# Shaping a minibinder against a PPOX class F420-dependent oxidoreductase

The starting design is a 63-residue minibinder, two helices joined by a loop. Its target is a PPOX class F420-dependent oxidoreductase from an Acidimicrobiia bacterium. All structures and binding outcomes here are computed predictions, with no assay behind them.

Target sequence: MLTDKARRLAEGANYAVVSSVLPSGQPQSHVMWVDTDGSDILINTLEGRQKLKNMEANPLVTITIINGTDFFDWVEIRGRVTSIEDGEAATAHIDKLSEQYFGGPFGGPRSPRAILRIKPERIVEHEPG

Starting binder sequence: NEEEEEEQEERLEWLESLLELLEEQAKYYEEKGGNEDDPNPEEQDRMANAALLEAARKVYAAQ

Predicted complex (target, then binder):
């Protein structure tokens, strides 16, 4: 389950790195936007991207979220993809993410997109000293 | 003391490694435009990477 800290970081305009597994077994990382519905982490990507192919083939995902105002305050969320949703919901979601991070509607390609829902399985928290 | 200096050096090394990675990724997004597996840079990724790179530069400069 999400901890209070992980939820707080996922709800703000912080910095996230999402790591997925390539067909070779090599981890691949992307800096991307994240949010949460309170229980799971949600991410959004265009269809056809390597990160989506990775997560369709191997659901294991690690997400690191760094506090935007204190880089030494961060969480590592280990989990797995439990659902992939496309269509109008995914289009609306990229705008929601854009409002959270950029403060306006998303200016890039709005479709076809997918929402990936990631269920947390283990959370490691790092506090600044 | 020595322990505090070692911790600061490790944080700086971590920041330098992060900056190097982010600058390499930013260059890739600007130069490539994509390939067969990832034919166009995803605008979300570019925006997120640029924001983190800018923030990391500020944190590093404040050290």
């Amino acid at each position: 389950m999400l901890t209070d800290k992980a939820r707080r970081l996922a709800e703000g305009a912080n910095y996230a790195v999402v790591s997925s597994v390539l067909p070779s077994g090599q981890p691949q990382s992307h800096v991307m936007w994240v949010d949460t519905d309170g229980s799971d982490i949600l991410i959004n990507t265009l269809e056809g991207r390597q990160k989506l192919k990775n997560m369709e083939a191997n659901p294991l995902v690690t997400i690191t979220i760094i506090n935007g105002t204190d880089f030494f305050d961060w969480v590592e969320i280990r989990g797995r993809v439990t659902s992939i949703e496309d269509g109008e919901a995914a289009t609306a979601h990229i705008d929601k993410l854009s409002e959270q991070y950029f403060g306006g509607p998303f200016g890039g390609p709005r479709s076809p997109r997918a929402i990936l829902r990631i269920k947390p399985e283990r959370i490691v928290e790092h506090e600044p000293g | 003391n020595e322990e505090e200096e070692e911790e600061q050096e490790e944080r700086l090394e971590w920041l330098e490694s992060l900056l190097e990675l982010l600058e390499e990724q930013a260059k890739y997004y600007e130069e490539k435009g994509g390939n067969e597996d990832d034919p166009n840079p995803e605008e979300q990724d570019r925006m997120a990477n640029a924001a983190l790179l800018e923030a990391a530069r500020k944190v590093y400069a404040a050290q």

Helix 1 rests Arg11, Trp14 and Leu18 on an aromatic patch formed by target Phe71 and Phe72. In the loop, Glu42 pairs with target Arg113. Helix 2 supplies most of the interface: Gln44 and Met47 lie against target Trp33, Asp45 pairs with target Lys51, and Ala48, Leu52 and Ala55 run across target Val31, Tyr15 and Phe71.

Each design is made from, and compared with, the best one so far, called the parent sequence. Mutations are always in the binder.

## 1. Pro41→Val

Pro41 sits in the loop and only grazes target Arg49. Should Pro41→Val be made, recognition of the target is predicted to improve greatly.

The backbones of Val41, Glu36 and Asp38 now hydrogen-bond to target Arg49, while Asn40 gives up that role. Pro39 also bonds backbone to backbone with target Gln50. Removing proline's ring probably lets the loop take a better-fitting shape. This design becomes the parent sequence.

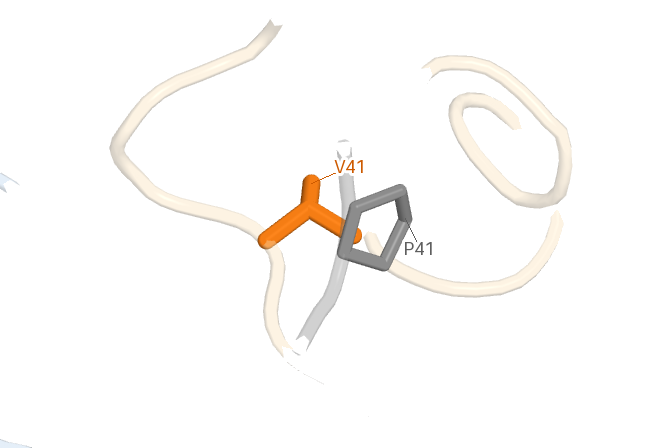
Pro41→Val, with the old side chain gray and the new one orange; target residues, blue in close-ups, are too distant to appear here. Each close-up shows one of several predicted models, with close polar atoms joined by dashes; the description keeps to bonds found in a majority of the models.

## 2. Glu42→Asp

Loop residue Glu42 forms salt bridges with target Lys51 and Arg113, hydrogen-bonds to target Thr45 and the Leu46 backbone, and lies against target Leu46 and Arg49. Compared with the parent sequence, Glu42→Asp is predicted to bind more weakly.

Aspartate keeps the salt bridges and the backbone bond but loses the packing and the bond to target Thr45. The charge is unchanged, so reach seems to matter. Glu42 stays.

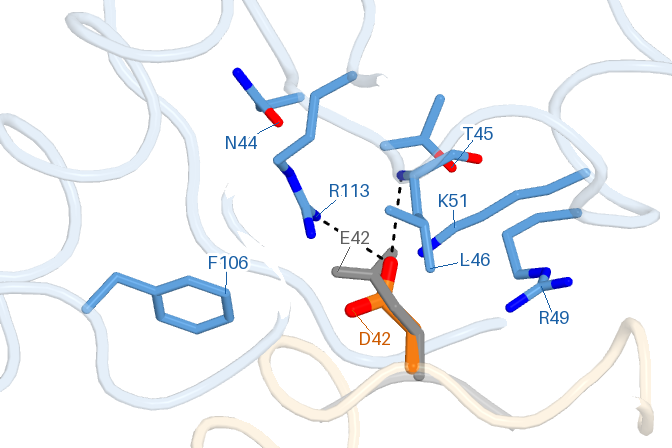
Glu42→Asp among target Thr45, Leu46, Arg49, Lys51 and Arg113.

## 3. Glu36→Leu

Glu36, also in the loop, meets target Arg49 through its backbone. Swapping in leucine is expected to make a stronger binder.

Leu36 keeps that hydrogen bond and adds contact with target Leu46, while Pro39 settles against target Gln50. The new hydrophobic pairing plausibly helps seat the loop. The mutation is carried forward.

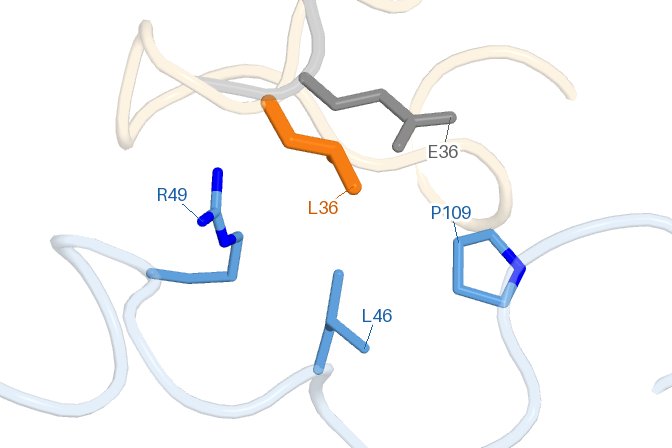
Glu36→Leu beside target Leu46, Arg49 and Pro109.

## 4. Arg11→Lys + Ala51→Arg + Leu52→Phe

In helix 1, Arg11 rests on target Phe72. In helix 2, Ala51 scarcely reaches target Tyr15, and Leu52 sits among target Tyr15, Val31 and Phe71. For this combination, predicted binding is higher.

Lys11 and Phe52 keep their predecessors' partners. Arg51 hydrogen-bonds to the backbone of target Ala13, Asn14 and Tyr101 and lies along target Ala13, Tyr15 and Tyr101. Elsewhere, Ala48 gains contact with target Trp33, Glu42 loses its salt bridge to target Lys51, and Asp45 leaves target His30. Arginine is well suited to reaching backbone carbonyls, which may explain the gain, but its contribution is not isolated. All three mutations enter the parent sequence.

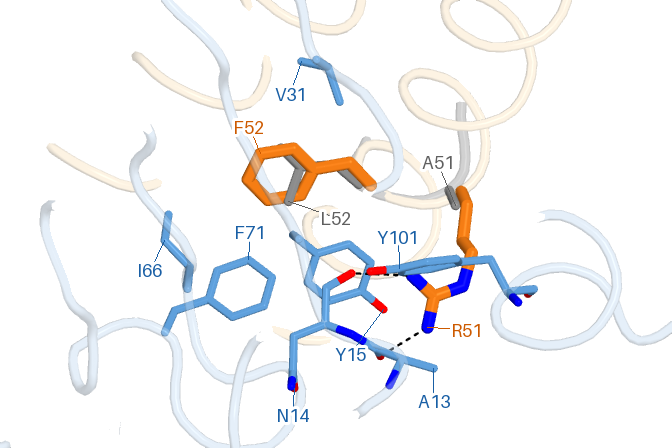
Ala51→Arg + Leu52→Phe with target Ala13, Asn14, Tyr15, Val31, Phe71 and Tyr101.

## 5. Leu22→Ile + Ala48→Glu + Phe52→Ile

Leu22 in helix 1 brushes target Val31. In helix 2, Ala48 fits against target Val31, Met32 and Trp33, and Phe52 against target Tyr15, Val31 and Phe71. The variant's computed affinity comes out far behind that of the parent sequence.

The binder shifts, and none of the new residues holds a stable contact. Trp14, Gln44 and Arg51 also lose some packing. A charged glutamate in alanine's snug, nonpolar site is a likely culprit, though the other mutations may contribute. None is kept.

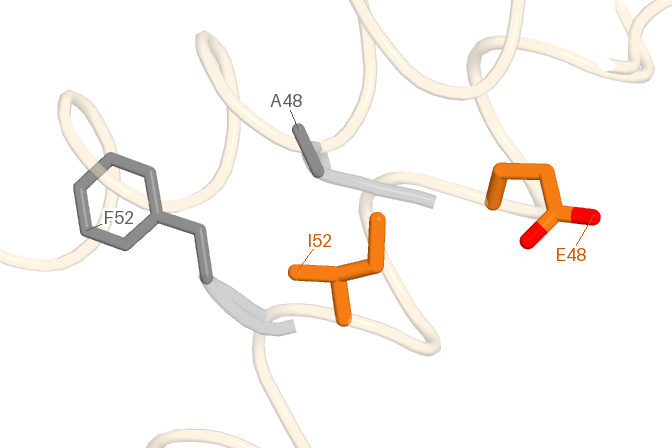
Ala48→Glu + Phe52→Ile, with the old binder overlaid on the new pose and no target residue near enough to draw.

## 6. Trp14→Val

Trp14 in helix 1 spans target Phe71 and Phe72. Should it become valine, recognition is predicted to continue about unaltered.

Val14 touches only target Phe72, suggesting that the large ring's extra reach adds little. The parent sequence keeps Trp14.

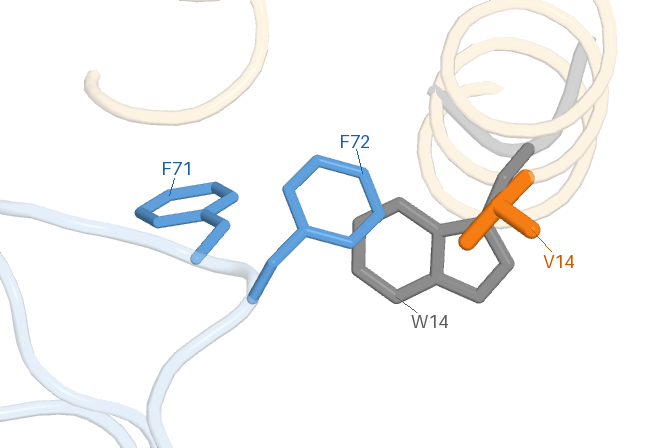
Trp14→Val beside target Phe71 and Phe72.

## 7. Lys11→Arg

Lys11 lies on target Phe72, and this mutation restores the starting residue. Lys11→Arg and the parent sequence are roughly equivalent in modelled binding.

Arginine covers the same ring, so either long, basic side chain seems to serve. The gain in design 4 therefore probably comes from binder position 51, 52 or both. Lys11 stays.

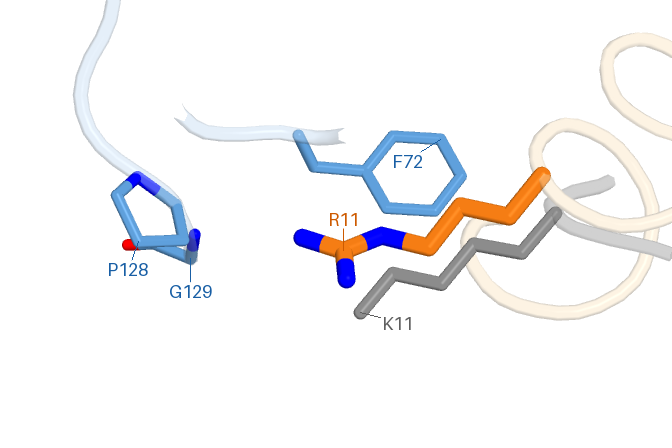
Lys11→Arg with target Phe72, Pro128 and Gly129.

## 8. Glu42→Leu

Glu42 now pairs with target Arg113, bonds to the backbone of target Leu46 and leans on target Arg49. Swapping in leucine is predicted to leave a far weaker binder.

No reliable bound arrangement emerges. Leucine's side chain offers bulk but neither charge nor hydrogen bonding, which this site likely needs. The mutation is dropped.

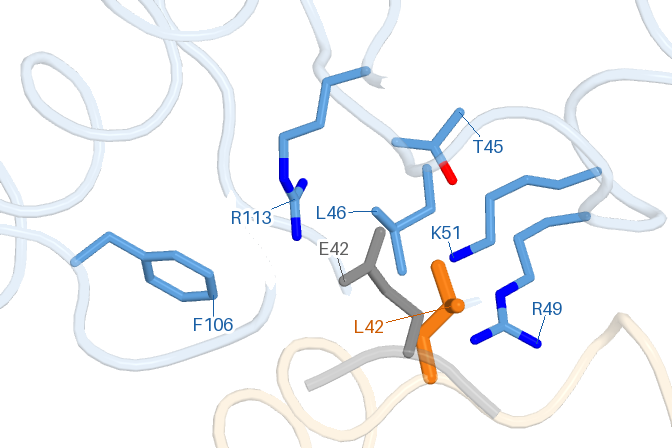
Glu42→Leu among target Leu46, Arg49, Lys51 and Arg113.

## 9. Glu43→Lys

Glu43 begins helix 2, against target Phe106 and Gly108. For Glu43→Lys, computed binding is much lower.

The binder cannot be placed with confidence. Reversing the charge may be costly because this stretch docks near target Arg49, Lys51 and Arg113. Acidic residues also tend to stabilize the start of a helix. Glu43 stays.

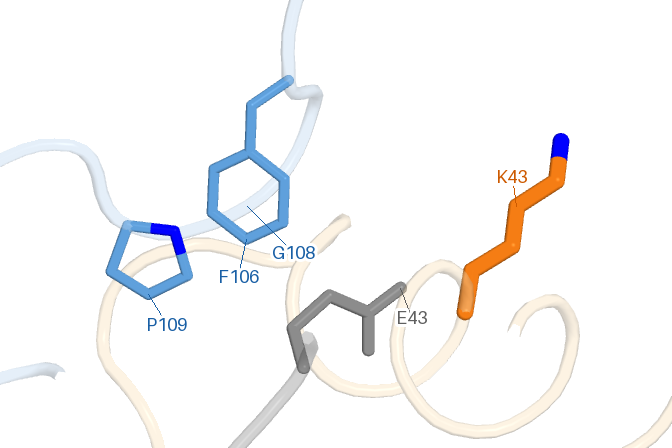
Glu43→Lys, overlaid on the parent's pose, with target Phe106, Gly108 and Pro109.

## 10. Tyr29→Lys + Phe52→Val + Ala55→Asn

Tyr29 in helix 1 skims target His30. Phe52 and Ala55 share target Tyr15 and Phe71, and Phe52 also meets target Val31. The variant's predicted affinity falls far behind that of the parent sequence.

Its placement is too uncertain to read contacts from. Shrinking one residue and making its neighbor polar could spoil the hydrophobic face of helix 2, but the effects cannot be separated here. The parent sequence stands.

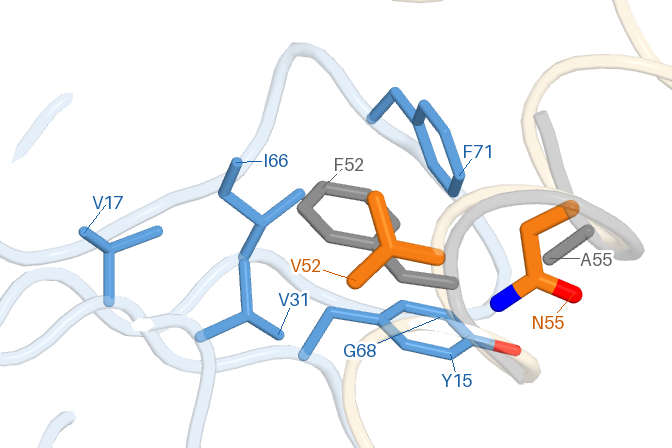
Phe52→Val + Ala55→Asn, overlaid on the parent's pose, with target Tyr15, Val31 and Phe71.

## 11. Glu42→Asp + Arg51→Glu + Ala56→Pro

Glu42 pairs with target Arg113, Arg51 bonds to the backbone of target Ala13, Asn14 and Tyr101, and Ala56 in helix 2 lightly touches target Phe71. Should these mutations be made together, recognition is expected to deteriorate sharply.

No dependable complex results. Each mutation is suspect: Asp42 is unfavorable in design 2, glutamate cannot donate hydrogen bonds to carbonyls, and proline disrupts helices. None is carried forward.

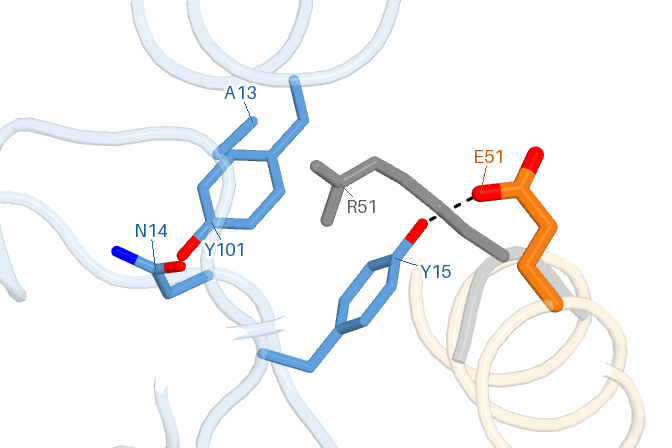
Arg51→Glu with target Ala13, Asn14, Tyr15 and Tyr101.

## 12. Gln44→Trp

Gln44, early in helix 2, tucks among target Trp33, Ile94 and Phe106 and hydrogen-bonds to the backbone of target Trp33 and Asn44. Against the parent sequence, Gln44→Trp is far weaker in predicted binding.

The binding mode becomes uncertain. Tryptophan is probably too bulky for this recess and cannot reproduce the amide's hydrogen bonding. Gln44 stays.

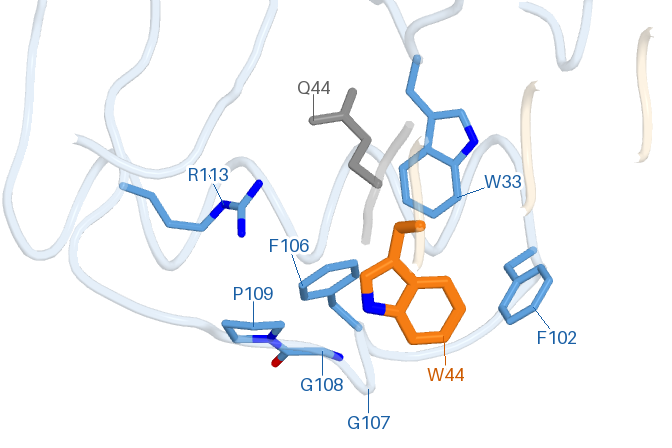
Gln44→Trp with target Trp33, Phe102, Phe106 and Arg113.

## 13. Asn49→Trp

Binder Asn49, in helix 2, makes only glancing contact with target Val31. Swapping in tryptophan is expected to give a much weaker binder.

Trp49 does press against target Val31, while Pro39 loses its packing with target Gln50. These small contact changes do not explain so large a drop, although the bulky ring might disturb the loop. The mutation is discarded.

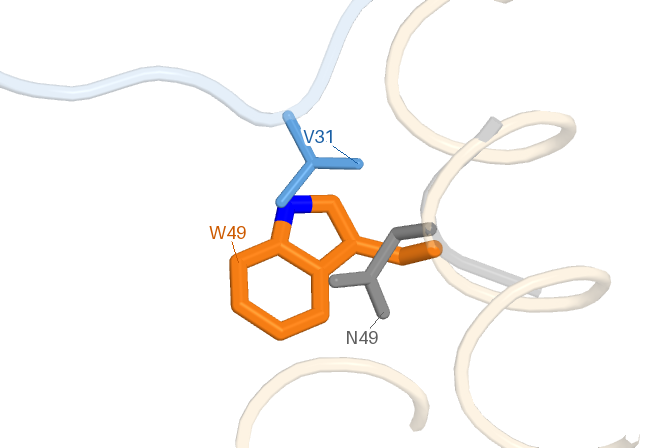
Asn49→Trp beside target Val31.

## 14. Glu43→Arg

Glu43 lies on the target loop carrying Phe106 and Gly108. For Glu43→Arg, predicted binding is lower.

Arg43 keeps the same partners, so the contacts do not account for the loss. Together with the larger penalty for lysine, it suggests that positive charge suits this position poorly. Glu43 is retained.

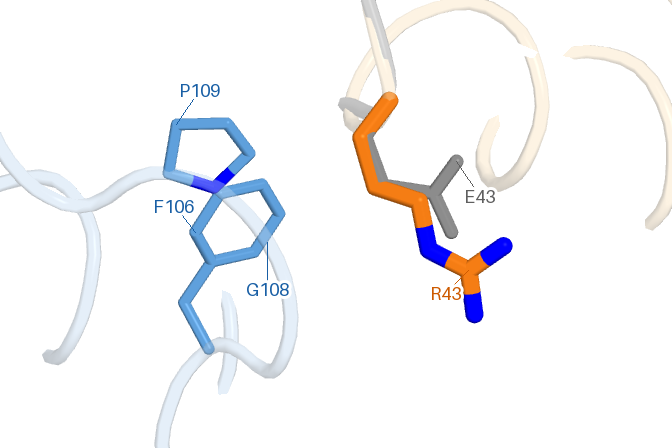
Glu43→Arg with target Phe106, Gly108 and Pro109.

## 15. Asn49→Arg

Binder Asn49 sits just within reach of target Val31. The modelled affinity of Asn49→Arg comes out far behind that of the parent sequence.

No trustworthy docking is found. Arginine and tryptophan differ chemically but are both large, so this position may have little room to spare. Asn49 stays.

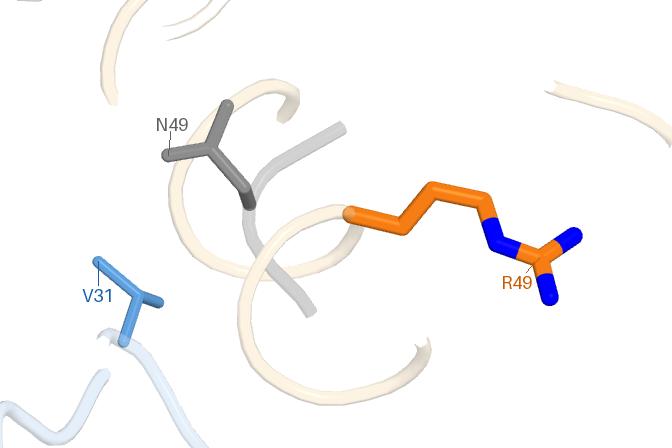
Asn49→Arg, overlaid on the parent's pose, beside target Val31.

## 16. Glu42→Ala

Glu42 links the binder's loop to target Leu46, Arg49 and Arg113. Should it become alanine, recognition is predicted to deteriorate greatly.

The binder's position is left unresolved. Alanine and leucine both cost more than aspartate does in its earlier parent, suggesting that the carboxylate matters most and its reach next. The parent sequence is unchanged.

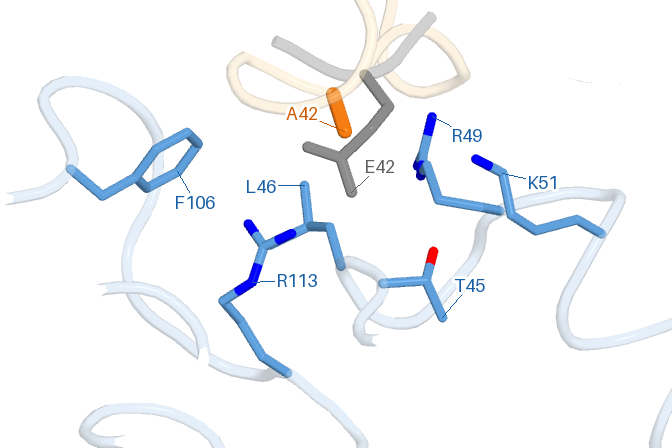
Glu42→Ala, overlaid on the parent's pose, with target Leu46, Arg49, Lys51 and Arg113.

## 17. Phe52→Val

Phe52 bridges target Tyr15, Val31 and Phe71. Relative to the parent sequence, Phe52→Val is computed to bind more weakly.

Val52 reaches only target Tyr15. Val59 also loses target Phe71, while Gln44 picks up target Met32. Valine is hydrophobic but apparently too short to span this patch. Phe52 stays.

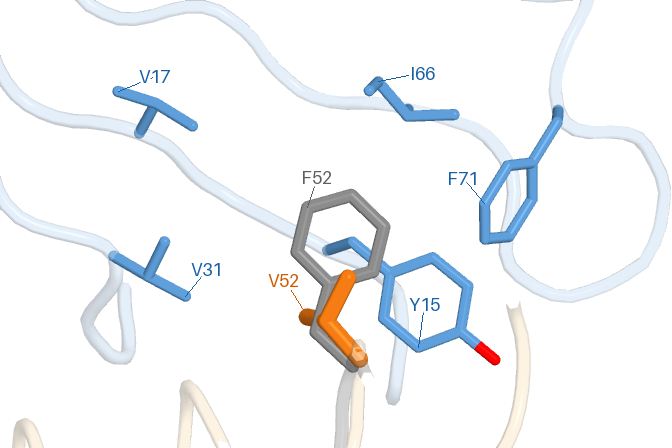
Phe52→Val with target Tyr15, Val17, Val31, Ile66 and Phe71.

## 18. Trp14→Phe + Leu22→Ile + Gln44→Phe

Trp14 covers target Phe71 and Phe72, Leu22 grazes target Val31, and Gln44 bonds to the backbone of target Trp33 and Asn44. Swapping in these residues is predicted to leave a far weaker binder.

The complex cannot be modelled with confidence. Since position 14 tolerates valine and position 44 fares badly with tryptophan, Gln44→Phe is the likeliest cause, although it is not tested alone. None of these mutations is kept.

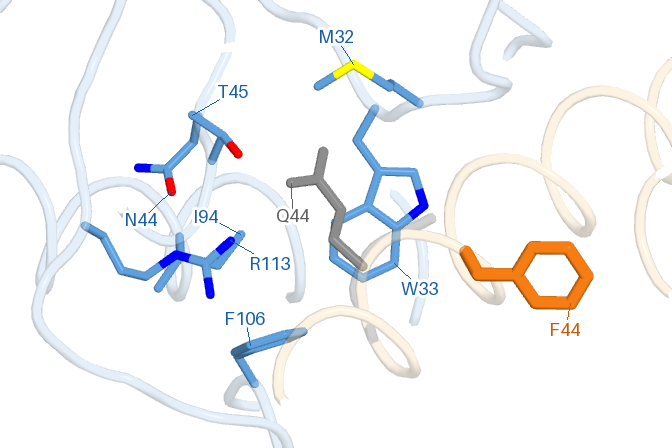
Gln44→Phe, overlaid on the parent's pose, with target Trp33, Asn44, Ile94 and Phe106.

## The best design and what this target wants

Design 4 is the best overall, with predicted binding far stronger than that of the starting design. It carries Arg11→Lys + Glu36→Leu + Pro41→Val + Ala51→Arg + Leu52→Phe, and its interface is modelled with confidence.

Final binder sequence: NEEEEEEQEEKLEWLESLLELLEEQAKYYEEKGGNLDDPNVEEQDRMANARFLEAARKVYAAQ

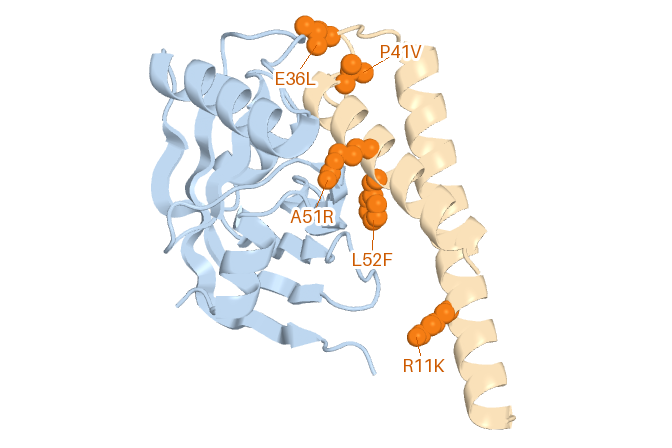
The final complex, with the target pale blue, the binder pale orange and side chains that differ from the start as orange spheres.

In the binder's loop, the predictions favor a backbone able to hydrogen-bond with target Arg49 and Gln50, with valine preferred to proline at 41. They also favor leucine at 36 against target Leu46, and glutamate at 42 to pair with target Arg113.

Along helix 2, they favor glutamine at 44, whose slim amide reaches the target's backbone, and a large hydrophobic residue at 52 to span target Tyr15, Val31 and Phe71. Arginine at 51 and alanine at 48 and 55 belong to the favored arrangement, though none is tested alone. Helix 1 appears more forgiving at positions 11 and 14.

The predictions argue against shortening or neutralizing Glu42, placing a positive charge at 43, putting an aromatic ring at 44, and shrinking 52 to valine. They also disfavor large side chains at 49, even though the asparagine there hardly meets the target.